The surface that the binder covers on this target, a DUF4369 domain-containing protein from Phnomibacter ginsenosidimutans, is built mostly of β-strands, with a few loop residues. It mixes aliphatic and aromatic side chains with polar and charged ones.

Target sequence: MKYILIIGLLLSCSKPTLTASDELLITSDKCFVKYSIYRIVEHPTDSLRFQASGIIDCNYSKEARHRIPVGKYLLVGETDGEIVNLSFEKHQSRFSLSI

The binder is a 121-residue nanobody, numbered sequentially rather than by an antibody scheme.

Starting sequence: DVQLQESGGGSVQAGGSLTLSCTASGLTLGININGWYRQAPGKERELIATISPDGIATYKDSVQGRFIITRDNTGDNTKSTVTLQMNRLKPEDTAVYYCNTFVLGLGRFTWGQGTRVTVSS

In silico complex, binder last:
């Protein structure tokens, strides 16, 4: 009886709800950053789907935060007049990326 | 195995126009991001125009207002043509022009072999 309850509790604890803070933190050393983030979707056919966009203006912040789930992504945008394209895999509930 | 082919390069007088095209082979194409790069003699390759999956174009300041990137997105994963309309060309636009695309199955960009553009003063 007690071992069954302990096993049940361990299974509940071993599968905690992913936090609502499926967070992507974007940072940059650059002053003016603008970007869009697309999710890489592999089924039924390979495609890119818009997920989020952000702006960093170094006069106000060096950070931007987004709520996005784990998955594979493509970030596209510009940093101080240079175009940036970056693919990444967000493999944790909280993830941070410097551009 | 993925191959991009640029075409439409050539010689033109300053103030003239050219249209470059980029076609892909050897991959299944979907809605994607595409770009144009150029490399002038003695210079590093620079990204000058992109078109996002949503069809939003972004340009480097040096070509903004003169160059137009477009994509024929007819909904067939096997058909994608990206063009670069280059207007009011300057001698400084002389370069080899490359297109690129994101290869979804590999998670990286791939490049064409380039097409040469020469602008005479």
């Amino acid at each position: 009886m007690k071992y069954i309850l302990i096993i049940g509790l361990l299974l509940s604890c071993s599968k905690p709800t992913l936090t609502a803070s499926d967070e992507l933190l974007i940072t940059s050393d650059k002053c003016f950053v603008k970007y869009s983030i697309y999710r890489i979707v592999e089924h039924p056919t390979d495609s890119l789907r818009f997920q989020a966009s952000g702006i960093i203006d170094c006069n106000y912040s060096k950070e931007a935060r987004h709520r996005i789930p784990v998955g594979k992504y493509l970030l596209v945008g510009e940093t101080d007049g240079e175009i940036v394209n970056l693919s990444f895999e967000k493999h944790q509930s909280r993830f941070s990326l410097s551009i | 195995d993925v191959q991009l082919q640029e075409s439409g390069g050539g010689s033109v007088q300053a103030g003239g126009s050219l249209t470059l095209s980029c076609t892909a082979s050897g991959l299944t194409l979907g809605i994607n991001i595409n770009g144009w790069y150029r490399q002038a003699p003695g210079k590093e390759r620079e990204l000058i125009a992109t078109i996002s999956p949503d069809g939003i174009a972004t340009y480097k300041d040096s070509v903004q207002g003169r160059f137009i990137i477009t994509r024929d997105n007819t909904g067939d994963n096997t058909k994608s043509t990206v063009t670069l309309q280059m207007n009011r060309l300057k001698p400084e636009d002389t370069a080899v022009y490359y297109c690129n695309t994101f290869v979804l199955g590999l998670g990286r960009f791939t490049w064409g072999q380039g097409t040469r553009v020469t602008v005479s003063s």

Nothing here is measured in an experiment: the structures and the effects on binding are all computed predictions. Each trial mutates the best design so far, called the parent, and is compared with it. The first parent is the starting design, which the model cannot place on the target with confidence.

Trial 1 makes D54→G in the binder's CDR2, removing an acidic side chain whose contacts are unknown. The mutation is predicted to be harmful. The variant has no reliable placement either, so no contact can explain the result.

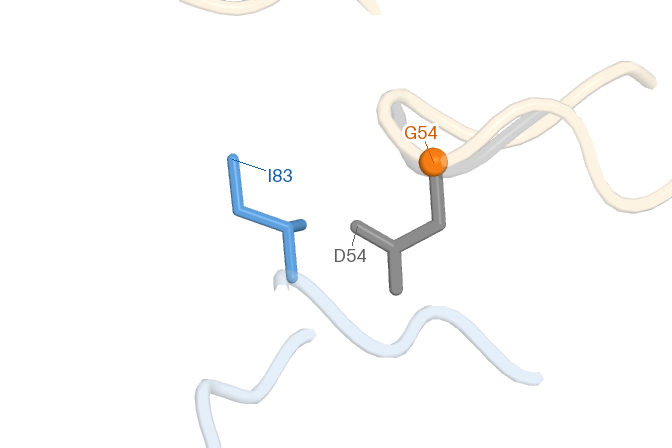
D54→G near target I83, with the parent overlaid on the new pose; the old side chain is gray, the new residue orange and the target blue. In every panel, a dashed line is a polar contact in that particular model; some don't hold up in repeat predictions, and the text doesn't count them.

Trial 2, F109→S, trades a CDR3 aromatic ring, with no assignable partner, for a small hydroxyl group. This variant is less likely to bind, by the model, and its position on the target remains uncertain.

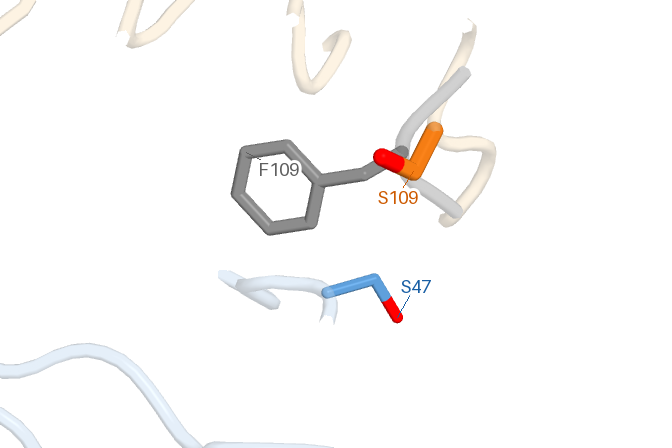
F109→S near target S47, with the parent overlaid on the new pose.

Trial 3 replaces another CDR3 phenylalanine of unknown contacts with a polar amide, F102→N. The change is expected to hurt. Again there is no dependable complex to interpret.

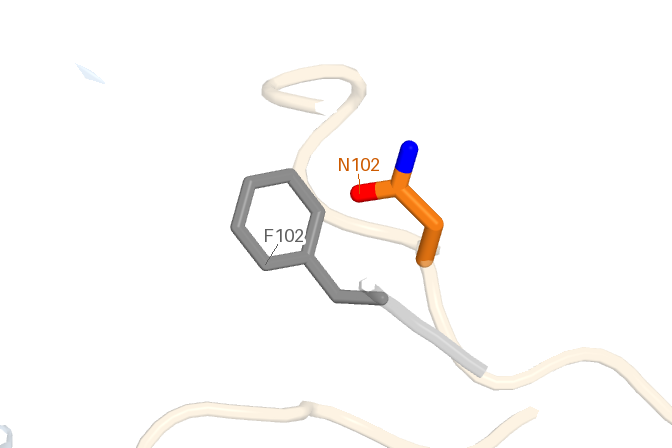
F102→N, with the parent overlaid on the new pose and no target residue close enough to draw.

Trial 4 combines T50→N/D54→L/L104→H across CDR2 and CDR3, none of which has established contacts. Together they are predicted to be harmful. The binder's placement is still unresolved, and the three effects cannot be separated.

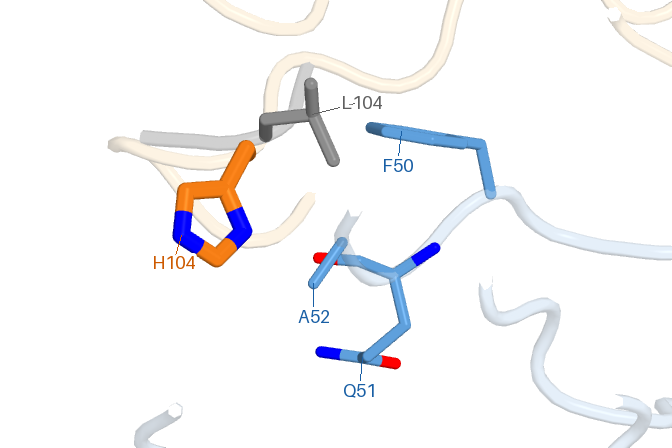
L104→H near target F50, Q51 and A52, with the parent overlaid on the new pose.

Trial 5 returns to binder position 102, its partners still unknown, with F102→H, which keeps a ring but makes it smaller and more polar. By the model, binding becomes less likely. No trustworthy pose emerges, although two polar replacements now suggest a preference for a nonpolar side chain here.

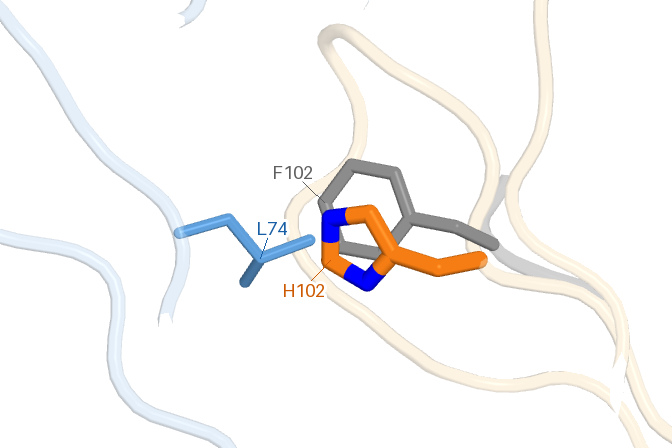
F102→H near target L74, with the parent overlaid on the new pose.

Trial 6, P53→W, puts a bulky indole in place of a CDR2 proline whose contacts are likewise undefined. This is expected to hurt. The docking stays too uncertain to say why, and the starting design remains the parent.

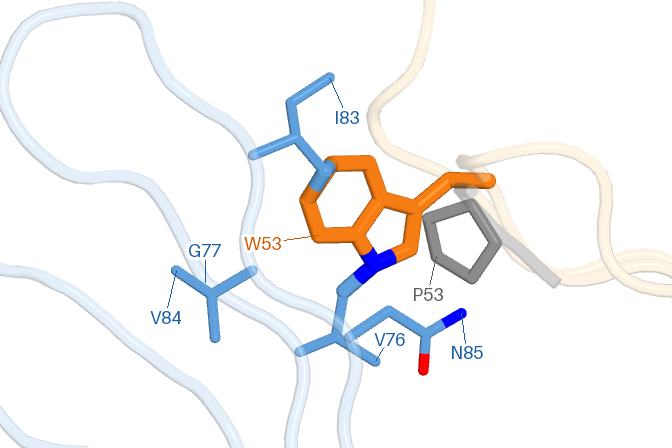
P53→W near target V76, G77, I83, V84 and N85, with the parent overlaid on the new pose.

Trial 7, T58→F, exchanges a small β-branched CDR2 residue, with no known partner, for an aromatic one. The variant is far more likely to bind, by the model. The complex is now predicted with confidence, and binder F58 lies against target V76, G77 and E78. A glycine leaves the strand backbone uncovered, so a plausible reason is that the flat ring settles into this shallow spot between larger side chains. F58 is carried forward.

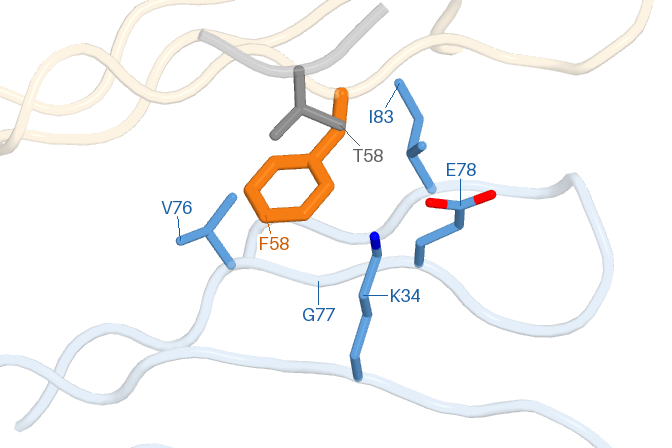
T58→F with target K34, V76, G77, E78 and I83.

Trial 8 makes S52→L/Y59→V/L104→H. In the parent's CDR2, S52 rests on target Y38 and Y59 grazes target G81 and I83, while L104 in CDR3 sits against target D46, S47 and L48. The combination is predicted to be very harmful. The model can no longer place the binder reliably. Crowding at target Y38 or loss of nonpolar contact with target L48 could contribute, but no single mutation can be blamed.

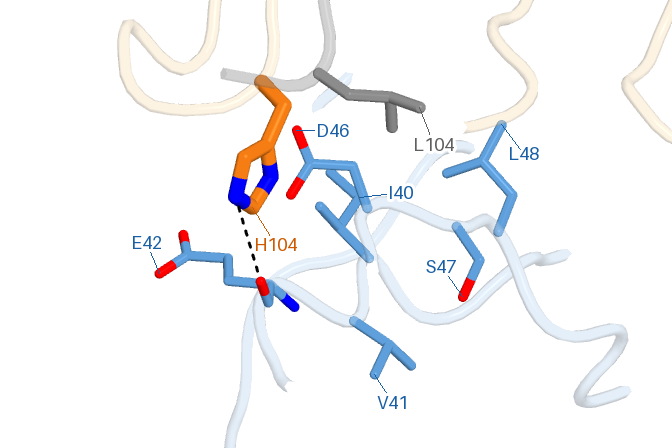
L104→H with target I40, V41, E42, D46, S47 and L48.

Trial 9, I31→N, changes a CDR1 residue that only brushes target L48. It is expected to help. Asparagine makes the same marginal contact, so the interface does not explain the gain; perhaps a polar group better suits a position that the target leaves largely uncovered. The parent now carries N31 and F58.

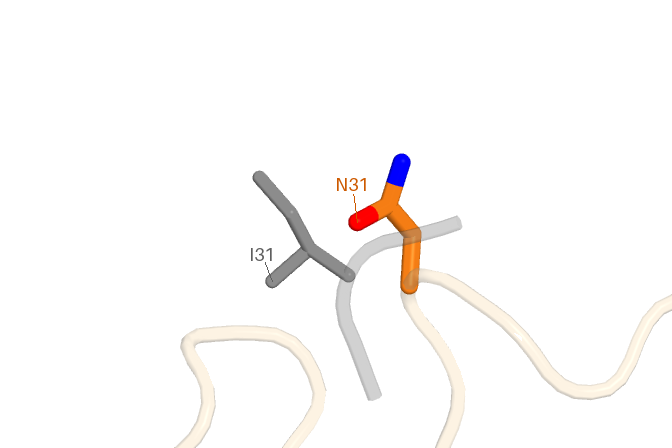
I31→N, with no target residue close enough to draw.

Trial 10 makes F58→L/G107→N/F109→N. Binder F58 covers target K34, V76, G77 and E78. In CDR3, G107 has no stable partner, and F109 lies on target L74, N85 and L86. The triple mutant is less likely to bind, by the model.

Binder L58 keeps only target V76 and G77, and N109 loses steady contact, although N107 gains a hydrogen bond to target E42. Elsewhere, binder I33 loses its packing and T50 its hydrogen bond with target N85, binder L47 leaves target V84, and binder D61 approaches the like-charged target E78. The new hydrogen bond probably cannot repay so much lost packing, but the individual effects are unknown.

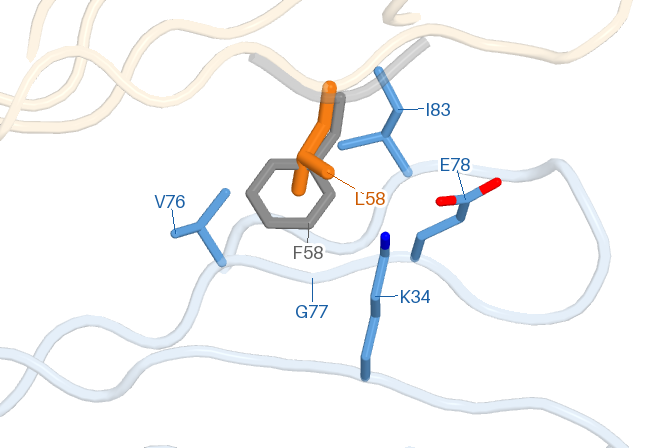
F58→L with target K34, V76, G77, E78 and I83.

Trial 11, L104→P, alters the CDR3 leucine that spans target D46, S47 and L48. The substitution is predicted to be harmful. Proline retains only target D46, while binder L47 again leaves target V84 and binder D61 nears target E78. The likely cost is leucine's nonpolar reach, and proline's constrained backbone may also reshape the loop.

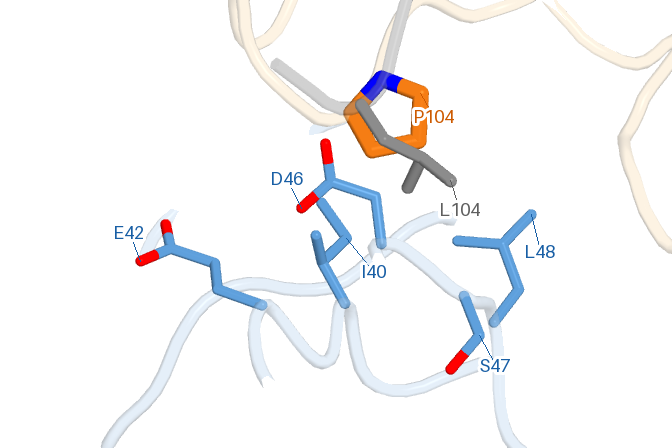
L104→P with target I40, E42, D46, S47 and L48.

Trial 12 mutates the next binder residue, G105→L, where glycine makes only glancing contact with target D46. This is expected to hurt. Leucine makes no more contact than glycine does, so the contacts offer no explanation. A large hydrophobic group may simply find nowhere to bury itself beside this acidic loop residue.

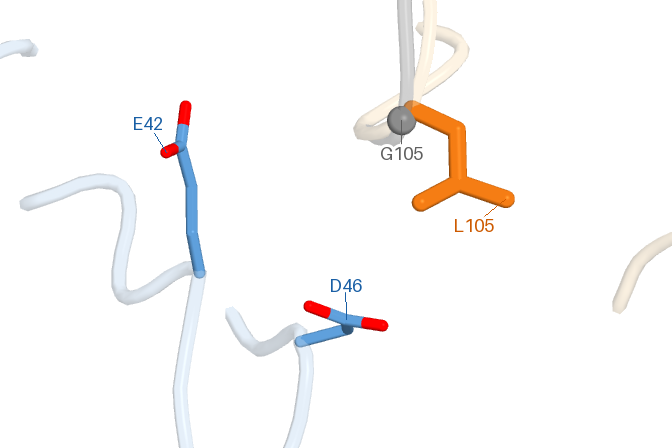
G105→L with target E42 and D46.

Trial 13, F58→S, removes the ring lying across target K34, V76, G77 and E78. The mutation is predicted to be harmless, leaving the design about level with the parent. Serine both touches target E78 and hydrogen-bonds to it, while binder T50 and S52 lose their packing on target V76 and Y38, respectively. A hydroxyl is a good donor to a carboxylate, and such a bond may offset the lost surface. The parent keeps F58.

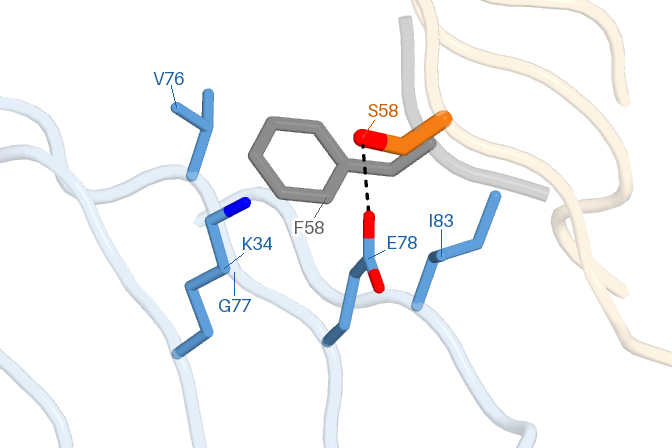
F58→S with target K34, V76, G77, E78 and I83.

Trial 14, F58→T, takes the same ring off the same patch and restores the starting residue. By the model, this variant is far less likely to bind. Threonine holds no lasting contact with the target; binder I33 also loses target N85, and binder L47 loses target V84 and N85. Small size alone cannot be the reason, because serine is tolerated. Threonine's extra methyl group may keep its hydroxyl from turning toward target E78, leaving it with neither serine's bond nor phenylalanine's packing.

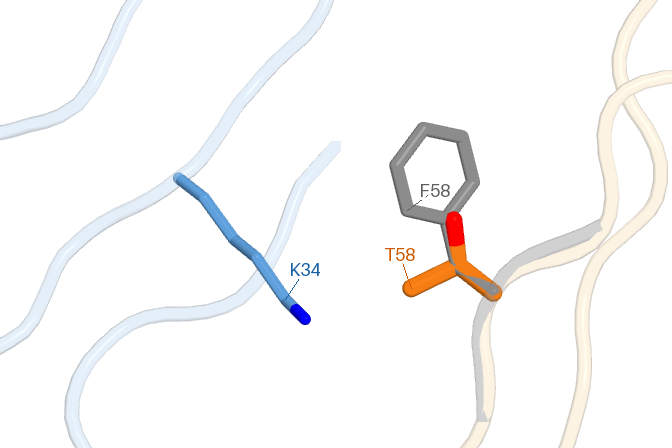
F58→T near target K34, with the parent overlaid on the new pose.

Trial 15 makes I33→V/S52→T/G105→S, one mutation in each CDR. Binder I33 contacts target L74, V76 and N85, binder S52 touches and hydrogen-bonds to target Y38, and binder G105 skims target D46. The set is predicted to be helpful.

Binder T52 keeps both interactions with target Y38 and adds packing against V76. Binder V33 retains target L74 and V76 but not N85, and binder S105 has no stable partner. There are apparent costs too: binder L47 loses target V84 and N85, binder T50 loses its hydrogen bond to target N85, and binder D61 comes close to target E78. Threonine's methyl group meeting a nonpolar valine is a plausible source of the gain, but no variant isolates it. All three mutations pass to the parent.

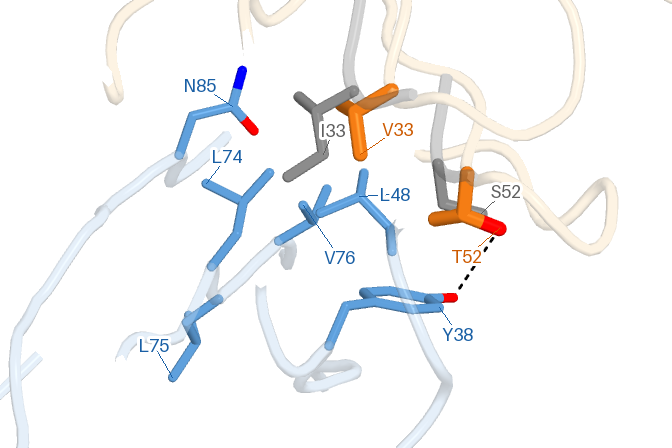
I33→V/S52→T with target Y38, L48, L74, L75, V76 and N85.

Trial 16, N34→V, changes a binder CDR1 residue with no persistent target contact. It is expected to hurt. Valine does not engage the target either, and binder F58 even gains contact with target I83, so the interface does not account for the result. The asparagine may matter within the nanobody itself.

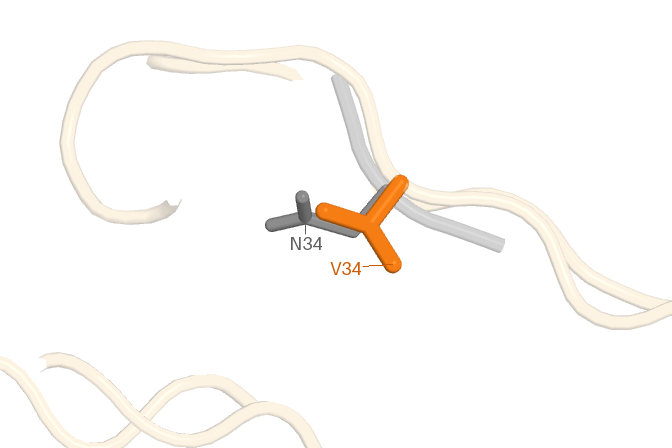
N34→V, with no target residue close enough to draw.

The best design overall comes from trial 15 and carries I31→N/I33→V/S52→T/T58→F/G105→S. Its interface is predicted with confidence, and by the model it is far more likely to bind than the starting design.

Final sequence: DVQLQESGGGSVQAGGSLTLSCTASGLTLGNNVNGWYRQAPGKERELIATITPDGIAFYKDSVQGRFIITRDNTGDNTKSTVTLQMNRLKPEDTAVYYCNTFVLSLGRFTWGQGTRVTVSS

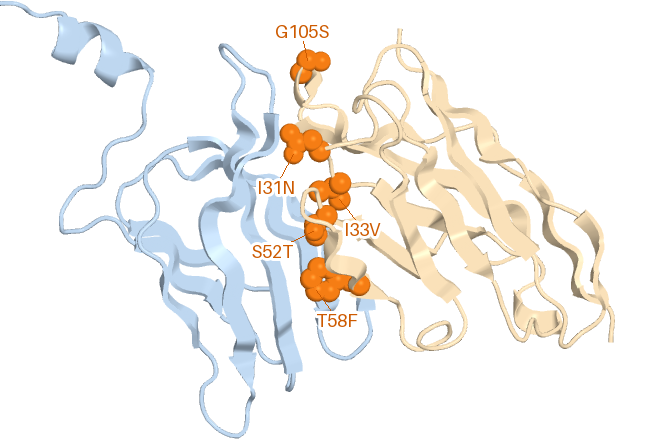
The final complex, with the target pale blue, the binder pale orange and the side chains that differ from the start as orange spheres.

The predictions favor, most clearly, a residue at binder position 58 that engages the target strand from V76 to E78. Phenylalanine does this by lying across it, and serine does about as well with a hydrogen bond to E78. Around target Y38, the favored design uses compact CDR2 residues: T52 and D54 hydrogen-bond to the tyrosine, and P53 rests against it.

Nonpolar side chains carry much of the remaining predicted interface. Binder V33, F102 and F109 gather around target L74, binder F102 and L104 cover target L48, and binder L47, together with T50, meets target I83. Binder K60 adds a salt bridge to target E82, and the backbones of binder D61 and G107 hydrogen-bond to target G81 and S87, respectively, though no trial tests these links alone. The like-charge pairing of binder D61 with target E78 appears tolerable, since the best design contains it.

The predictions argue against threonine at binder position 58, against the polar replacements tried for F102 and F109, and against tryptophan at 53, glycine at 54, proline at 104, leucine at 105 and valine at 34. The evidence at 53, 54, 102 and 109 is less secure, because it comes from uncertain poses or combined mutations. Overall, they favor a binder that keeps the target's nonpolar strand surface covered and offers small polar side chains where target Y38 or E78 can hydrogen-bond with them.